# Antibody variants against a Chloroflexota gamma-butyrobetaine hydroxylase-like protein

The target is the gamma-butyrobetaine hydroxylase-like N-terminal domain-containing protein from Chloroflexota.

Target sequence: MSMTNKVRPTHVTADRERRVVIIQWSDGRECSYSFAGLRAVCPCVLCQGGHALMGRPADRLLLAKSQNDALNLDAATPVGSYAVQFAWNDGHDSGIYTWDYLYEAGL

Starting antibody Fv, with heavy chain (HC) and light chain (LC) each numbered sequentially: VH: QITLKESGPTLVKPTQTLTLTCTFSGFSLSNSDNNVSWIRQPPGKALEWLALIRFNDKVYNNPSLKSRLTVTKDTSKNQVVLTMTNMDPVDTATYYCARTGPSYSLDYWGQGTLVTVSS VL: DIQMTQSPSSLSTSVGDRVTITCRASQGVFFLLAWYQQKPGKAPKLLIYEVNKLQSGVASRFSGSGSGTDFTFTISSLQPEDVATYFCQQGSVQTITFGQGTKLEIK

Predicted structure:
Amino acid sequence: MSMTNKVRPTHVTADRERRVVIIQWSDGRECSYSFAGLRAVCPCVLCQGGHALMGRPADRLLLAKSQNDALNLDAATPVGSYAVQFAWNDGHDSGIYTWDYLYEAGL
Amino acid sequence: QITLKESGPTLVKPTQTLTLTCTFSGFSLSNSDNNVSWIRQPPGKALEWLALIRFNDKVYNNPSLKSRLTVTKDTSKNQVVLTMTNMDPVDTATYYCARTGPSYSLDYWGQGTLVTVSS
Amino acid sequence: DIQMTQSPSSLSTSVGDRVTITCRASQGVFFLLAWYQQKPGKAPKLLIYEVNKLQSGVASRFSGSGSGTDFTFTISSLQPEDVATYFCQQGSVQTITFGQGTKLEIK
């Protein structure tokens, strides 16, 4: 992926019955991300275990295999043009997920 | 049956502190899906969100009013308390509490209480 | 801060007519958009949440649609009991904002 030719979301929604965030991307892809998977791969400093571990791609296996029947998504808001912030019903709201992070996680 | 009710003074003087209590039943703030918001509406005007308190005691405030607002809860009594300092006649409004669920939808509201700020 | 602009500010129409009210956000809004009905002297009532989901017990003539910054609330066939003020509401992770309201009347 070139730095000047980035894929961006065209639509972001939540399906609470399936417990997924659905993102439609500008390249025509549609990706489905489970709430549990997204929470498990939260890119914030605390969830990554410190600053030295920041900036890594999402663990796709962790994304795919994570399960948490009690977890729900309370809110999502854009952060500039480059990311989304999620608030979870476990009280965690500090994760800033870049679109590049999410796009690569969904491949 | 989910219900909420606001209680407190209906008349306060300028500069005084307003304290309102929201007493609710049919849900618990120990459940992480339930939150409580405070909203006000000046007579004939739009709704204005004031604050939200979450199950984990985290409080989100309307930024324009943050320095004047304190929100606390007592989960065992099913109560949430709003304190608003330095009241002014422009703060005259009906004050509501409402259950705030996922997606920040406000699905159950109290009947509201009109608070008049006047000398 | 996200600002919400609702239009029209008032509307007068006939029983049986289709009613459309719009709400425009100053920046993108994902799924955190709701519509409320308020009758004089009463608390608001939630009609639509998450853009297009009908609240339990709400008549099917009410619907919502939209994405990005532009959202629409529709009454398919106006009834006398629908005379009220209607508000849109959005949320970010840490804030909730209401539109200015639309006063709906019958000619």

All structures here are computed rather than measured, so every effect on binding is a prediction.

## The LC CDR3 and HC CDR2 loops

Problem 1. Is the predicted effect of LC Ser92 to Met on the starting design's affinity enhancing, neutral, or detrimental?

Solution. Strongly detrimental, so the start remains the baseline. LC Ser92 rests against target Thr77, in a strand, whereas the Met variant has no reliably modelled binding position. The longer side chain may not fit so close to the strand.

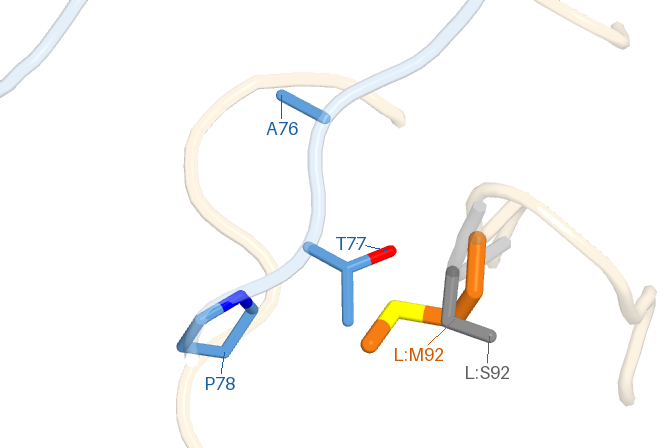
LC Ser92 to Met, with the old side chain gray, the new one orange, and target Ala76, Thr77 and Pro78 blue. In every panel, a dashed line is a polar contact in that particular model; the discussion ignores those that don't recur across predictions.

Problem 2. Does HC Arg54 to Asn help or hurt predicted binding?

Solution. It hurts badly, and the baseline stays. HC Arg54 forms a salt bridge with target Asp74 and a hydrogen bond to the backbone of target Trp88. Short, neutral Asn plausibly leaves that aspartate without a countercharge, though the variant's placement is too uncertain to show this.

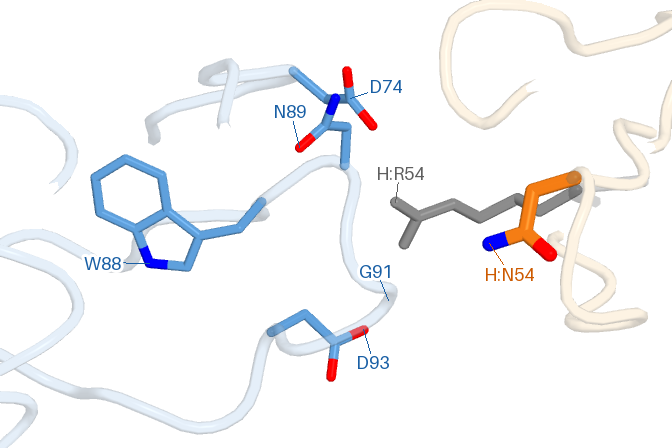
HC Arg54 to Asn, laid onto the earlier design's pose, near target Asp74, Trp88 and Asp93.

Problem 3. Does the LC Val93 to Leu variant show enhanced predicted affinity over the baseline?

Solution. No, greatly diminished, and Val stays. LC Val93 lies against target Ala75, Ala76, Thr77, Gln85 and Ala87. Leu is also hydrophobic but longer and differently branched, so it may fit these strands poorly. No dependable complex emerges to check this.

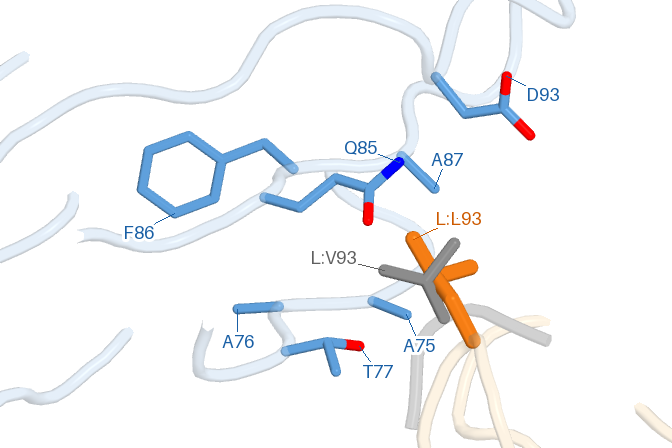
LC Val93 to Leu, beside target Ala75, Thr77, Gln85 and Ala87.

Problem 4. Your budget covers only variants expected to improve binding. Does LC Val93 to Gly qualify?

Solution. It doesn't; predicted binding drops sharply, and the baseline holds. Gly removes the side chain that covers the target strands and makes the loop more flexible. Either could matter, but how this variant sits on the target is unresolved.

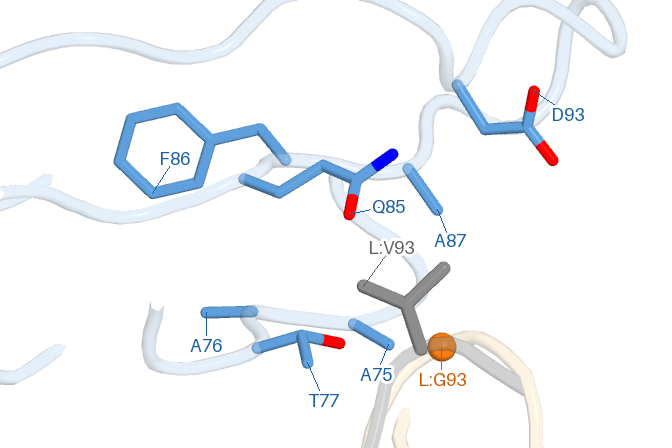
LC Val93 to Gly, beside target Ala75, Thr77, Gln85 and Ala87.

## Around target Asn89, Thr77 and Asp74

Problem 5. Determine whether the HC Ser32 to Gly variant retains, exceeds, or falls short of the baseline's predicted binding.

Solution. It exceeds it and becomes the baseline. HC Ser32 touches target Asn89 and hydrogen-bonds to its backbone; Gly makes a backbone-to-backbone bond instead.

Elsewhere, HC Arg54 gains a salt bridge with target Asp93, LC Leu32 meets target Ala76, and LC Val93 adds a backbone hydrogen bond with target Thr77, while LC Phe31 leaves target Ala75 and Ala76. Removing the side chain may let the whole antibody settle differently.

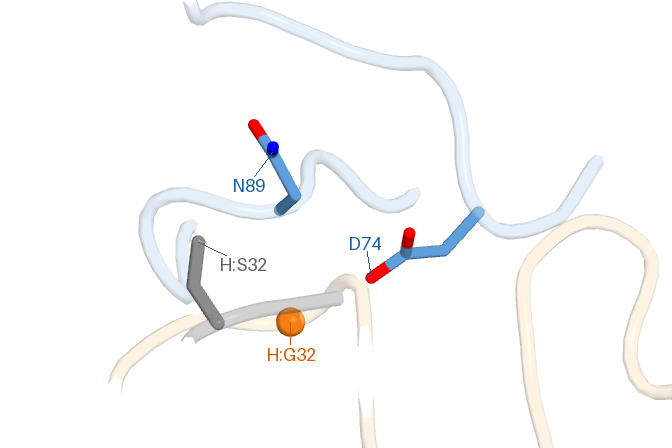
HC Ser32 to Gly, with target Asp74 and Asn89.

Problem 6. Classify the computed effect of LC Val93 to Asn on affinity: enhancing, neutral, or detrimental?

Solution. Enhancing, and it joins HC Gly32 in the baseline. Asn keeps the packing and backbone hydrogen bond at target Thr77 but gives up Val's other contacts. LC Ser92 trades packing against target Thr77 for a hydrogen bond to the target Ala76 backbone, and HC Asp33 gains one to target Asn72.

These polar contacts may outweigh both the lost packing and the new approach of LC Lys53 to the like-charged target Arg16. Given Leu and Gly, neither hydrophobicity nor small size alone explains this position.

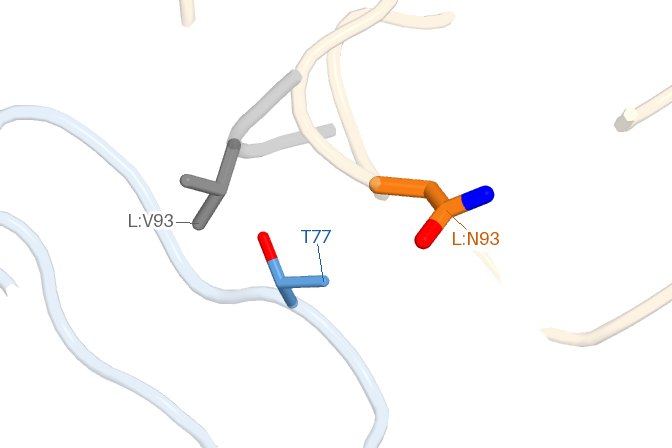
LC Val93 to Asn beside target Thr77, with the old binder laid onto the new pose.

Problem 7. Does HC Asn35 to Lys help or hurt modelled binding?

Solution. It helps, and the mutation is carried forward. HC Asn35 has no consistent contact with the target, but the longer, positive Lys forms a salt bridge with target Asp74. HC Tyr104 gains a hydrogen bond to the same aspartate.

The like-charge pairings of HC Asp33 with target Asp74 and LC Lys53 with target Arg16 disappear. Better charge balance probably outweighs the loss of HC Gly32's bond to target Asn89.

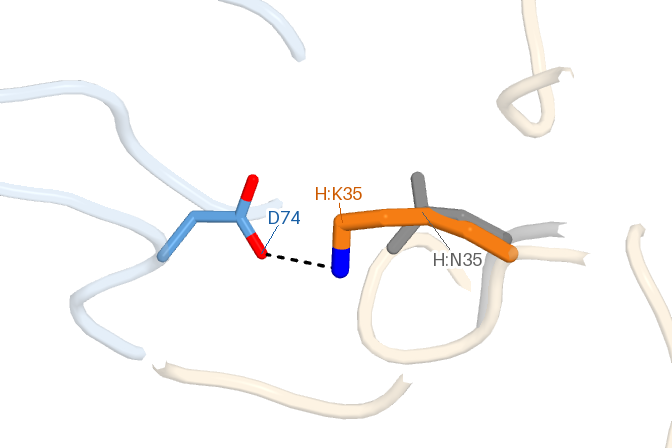
HC Asn35 to Lys, with target Asp74.

Problem 8. Does the LC Asn93 to Ser variant show enhanced predicted affinity over this baseline?

Solution. No, diminished, so Asn stays. In this baseline LC Asn93 leans on target Thr77, while Ser offers a backbone hydrogen bond there instead. HC Tyr104 also loses its hydrogen bond to target Asp74, and HC Asp33 again nears that negative charge. The smaller side chain may support the overall fit less well.

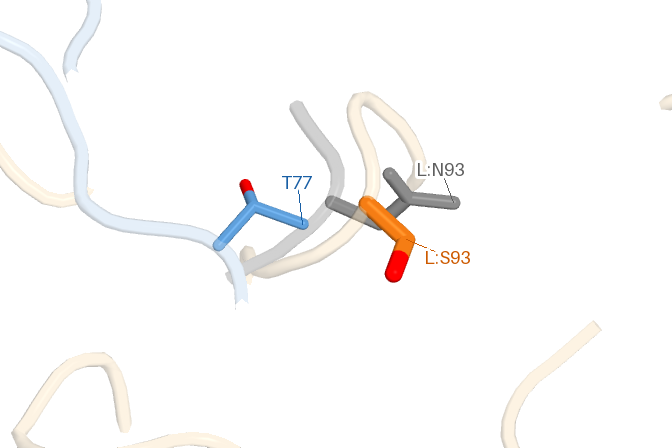
LC Asn93 to Ser, with target Thr77.

## The target's Thr13 strand and polar loops

Problem 9. You can afford only variants predicted to bind better. Does LC Phe31 to Ile qualify?

Solution. It doesn't; predicted binding falls steeply, and Phe is kept. The ring covers target Thr13 and Ala14, whereas Ile reaches only Thr13. HC Tyr104 loses its contacts with target Asp74, and HC Asp33 its bond to target Asn72. A branched aliphatic side chain seems a poor substitute for a flat ring against this strand.

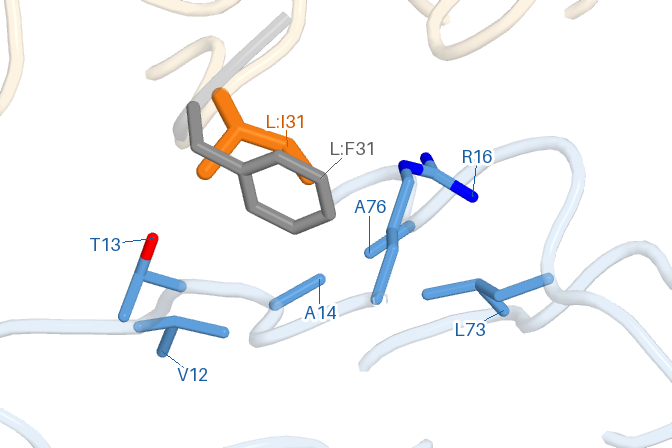
LC Phe31 to Ile, near target Thr13, Ala14 and Arg16.

Problem 10. Does the HC Arg54 to Gln variant retain, exceed, or fall short of the baseline's computed binding?

Solution. It roughly retains it, and the baseline keeps Arg. Gln only grazes target Asp74 and Gly91, giving up the salt bridges with target Asp74 and Asp93 and the bond to the target Trp88 backbone.

Those losses do not explain a flat result. HC Lys35, absent in the Asn trial at this position, may now supply the charge that target Asp74 needs. However, both the substitution and the baseline differ between these trials.

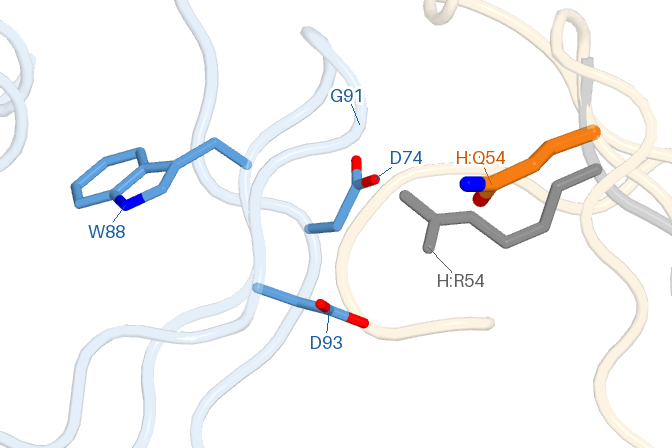
HC Arg54 to Gln, with target Asp74, Trp88, Gly91 and Asp93.

Problem 11. Classify the predicted effect of LC Phe31 to Leu on affinity: enhancing, neutral, or detrimental?

Solution. Severely detrimental, leaving the baseline unchanged. Like Ile, Leu touches target Thr13 but misses Ala14. HC Tyr104 again loses its hold on target Asp74, and HC Ser103 its bond to target Arg16. Moving the branch point offers no rescue, suggesting that hydrophobic character alone is insufficient.

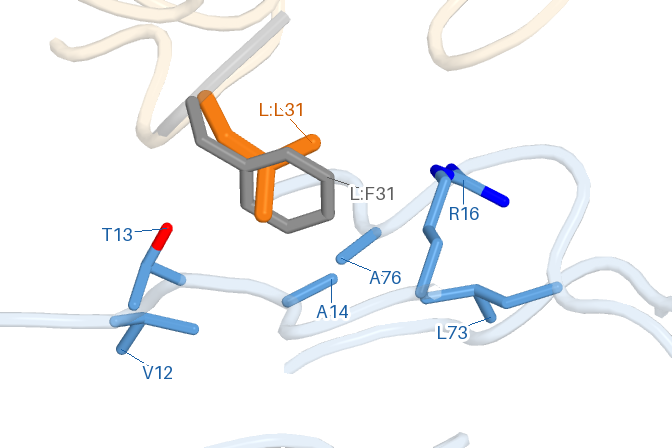
LC Phe31 to Leu, near target Thr13, Ala14 and Arg16.

Problem 12. Is HC Gly32 to Ser expected to help or hurt binding?

Solution. It hurts, so Gly stays. HC Gly32 makes only glancing contact with target Asp74 and Asn89. Ser sits against Asn89 and hydrogen-bonds to its side chain and backbone, while LC Gln94 gains contact with target Ala87. The added contacts do not explain the decline, though it agrees with trial 5; Gly may permit a more favorable loop shape.

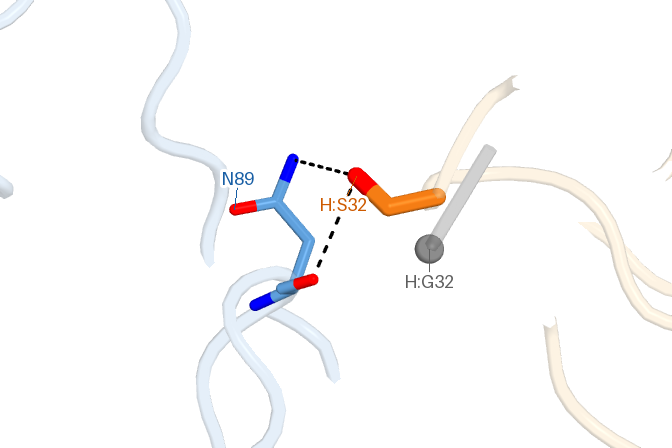
HC Gly32 to Ser, with target Asn89.

## Target Arg16 and the stretch from Asn72 to Ala75

Problem 13. Does the HC Ser103 to Ala variant show enhanced modelled affinity over the baseline?

Solution. No, comparable, and Ser is kept. Ala loses the hydrogen bond to target Arg16 but preserves the backbone-to-backbone bond with target Asp74. HC Pro102 now touches target Arg16 and LC Phe31 touches target Leu73, although LC Lys53 nears that positive arginine. The hydroxyl appears dispensable, or the new packing offsets its loss.

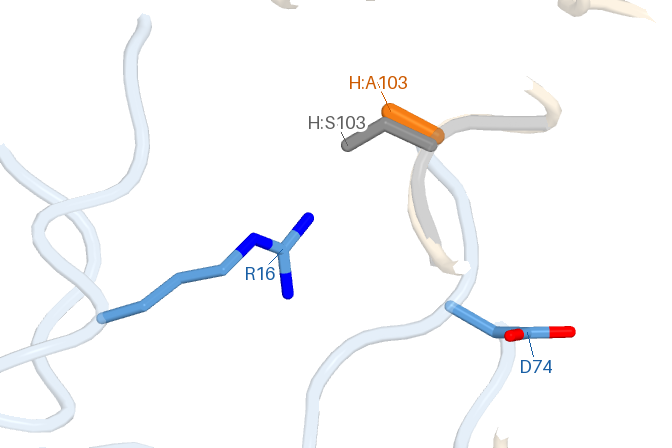
HC Ser103 to Ala, with target Arg16 and Asp74.

Problem 14. Only variants with improved predicted binding fit your budget. Does LC Phe31 to Tyr qualify?

Solution. It doesn't; predicted binding goes far down, and the baseline stands. Tyr keeps contact with target Thr13 and Ala14 and adds Leu73, so the contacts do not account for the drop. Its hydroxyl may be costly to bury against this partly nonpolar surface.

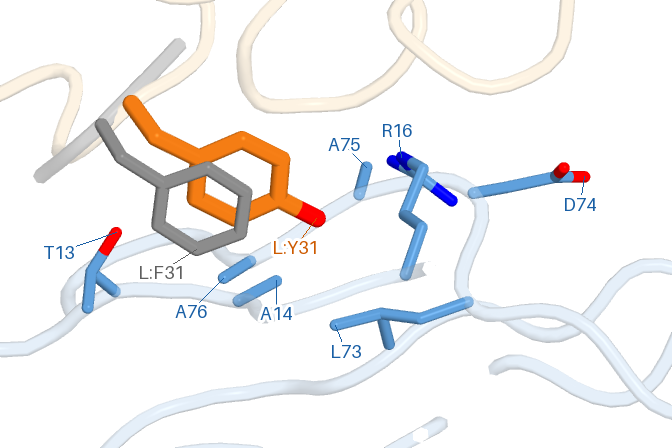
LC Phe31 to Tyr, near target Thr13, Ala14 and Leu73.

Problem 15. Determine whether the HC Tyr104 to Lys variant retains, exceeds, or falls short of the baseline's expected binding.

Solution. It falls far short, and Tyr remains. HC Tyr104 hydrogen-bonds to target Asp74 and lies against both Asp74 and Ala75, while Lys hardly engages either. A complementary charge on a flexible chain apparently cannot replace the ring and its positioned hydroxyl.

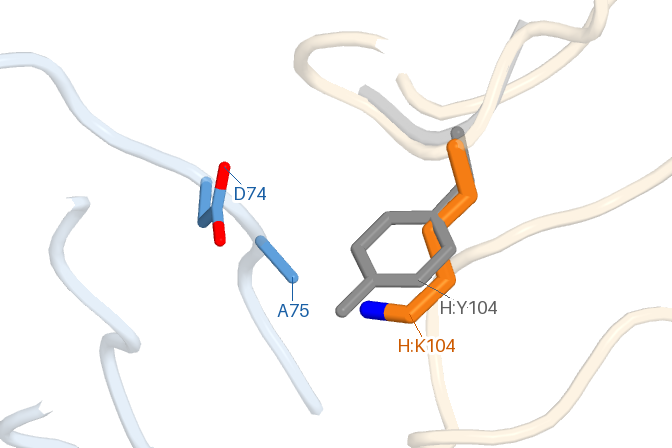
HC Tyr104 to Lys, with target Asp74 and Ala75.

Problem 16. Does HC Asp33 to Gly help or hurt predicted binding?

Solution. It hurts greatly, so the baseline keeps Asp. HC Asp33 hydrogen-bonds to target Asn72 and Asn89, linking separate target loops. Gly merely brushes Asn89, and HC Tyr104 loses its bond to target Asp74. New packing between HC Pro102 and target Arg16 seems too little to compensate.

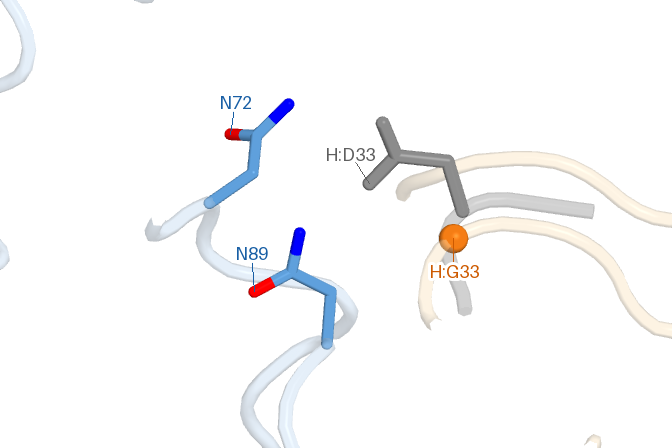
HC Asp33 to Gly, with target Asn72 and Asn89.

## The whole interface

The best design carries HC Ser32 to Gly, HC Asn35 to Lys and LC Val93 to Asn. It is predicted to bind far better than the start, with a confidently modelled interface.

Final sequence: VH: QITLKESGPTLVKPTQTLTLTCTFSGFSLSNGDNKVSWIRQPPGKALEWLALIRFNDKVYNNPSLKSRLTVTKDTSKNQVVLTMTNMDPVDTATYYCARTGPSYSLDYWGQGTLVTVSS VL: DIQMTQSPSSLSTSVGDRVTITCRASQGVFFLLAWYQQKPGKAPKLLIYEVNKLQSGVASRFSGSGSGTDFTFTISSLQPEDVATYFCQQGSNQTITFGQGTKLEIK

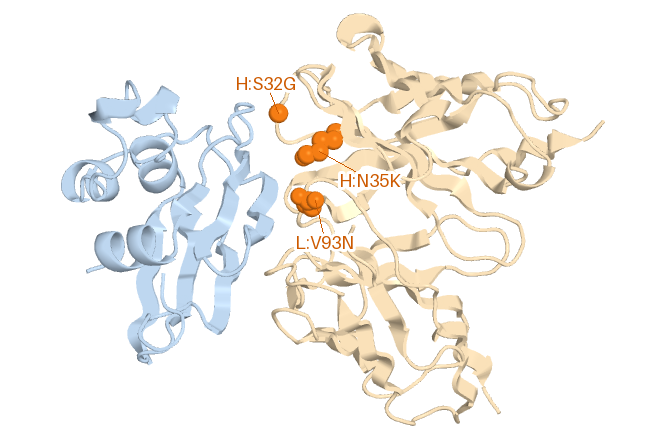
The final complex, with the target pale blue, the binder pale orange, and side chains that differ from the start as orange spheres.

The predictions favor a polar network around target Asp74: positive charge from HC Lys35, a ring and hydroxyl from HC Tyr104, and a backbone bond from HC Ser103, where Ala also serves. HC Arg54 adds salt bridges, though Gln is tolerated in the final design. Nearby, they favor Gly at HC 32 and a hydrogen-bonding Asp at HC 33.

Along the target strands, they favor Phe at LC 31, small Ser at LC 92, and Asn at LC 93 against target Thr77. LC Phe30 covers a largely hydrophobic patch including target Val12, Pro78, Val84 and Trp99, HC Phe55 rests on target Asp90 and Gly91, and LC Glu50 pairs with target Arg16, but no trial tests these positions.

The predictions argue against Ile, Leu or Tyr at LC 31, Met at LC 92, and Leu, Gly or Ser at LC 93. They also disfavor Ser at HC 32, Gly at HC 33, Lys at HC 104 and, at least in the starting design, Asn at HC 54.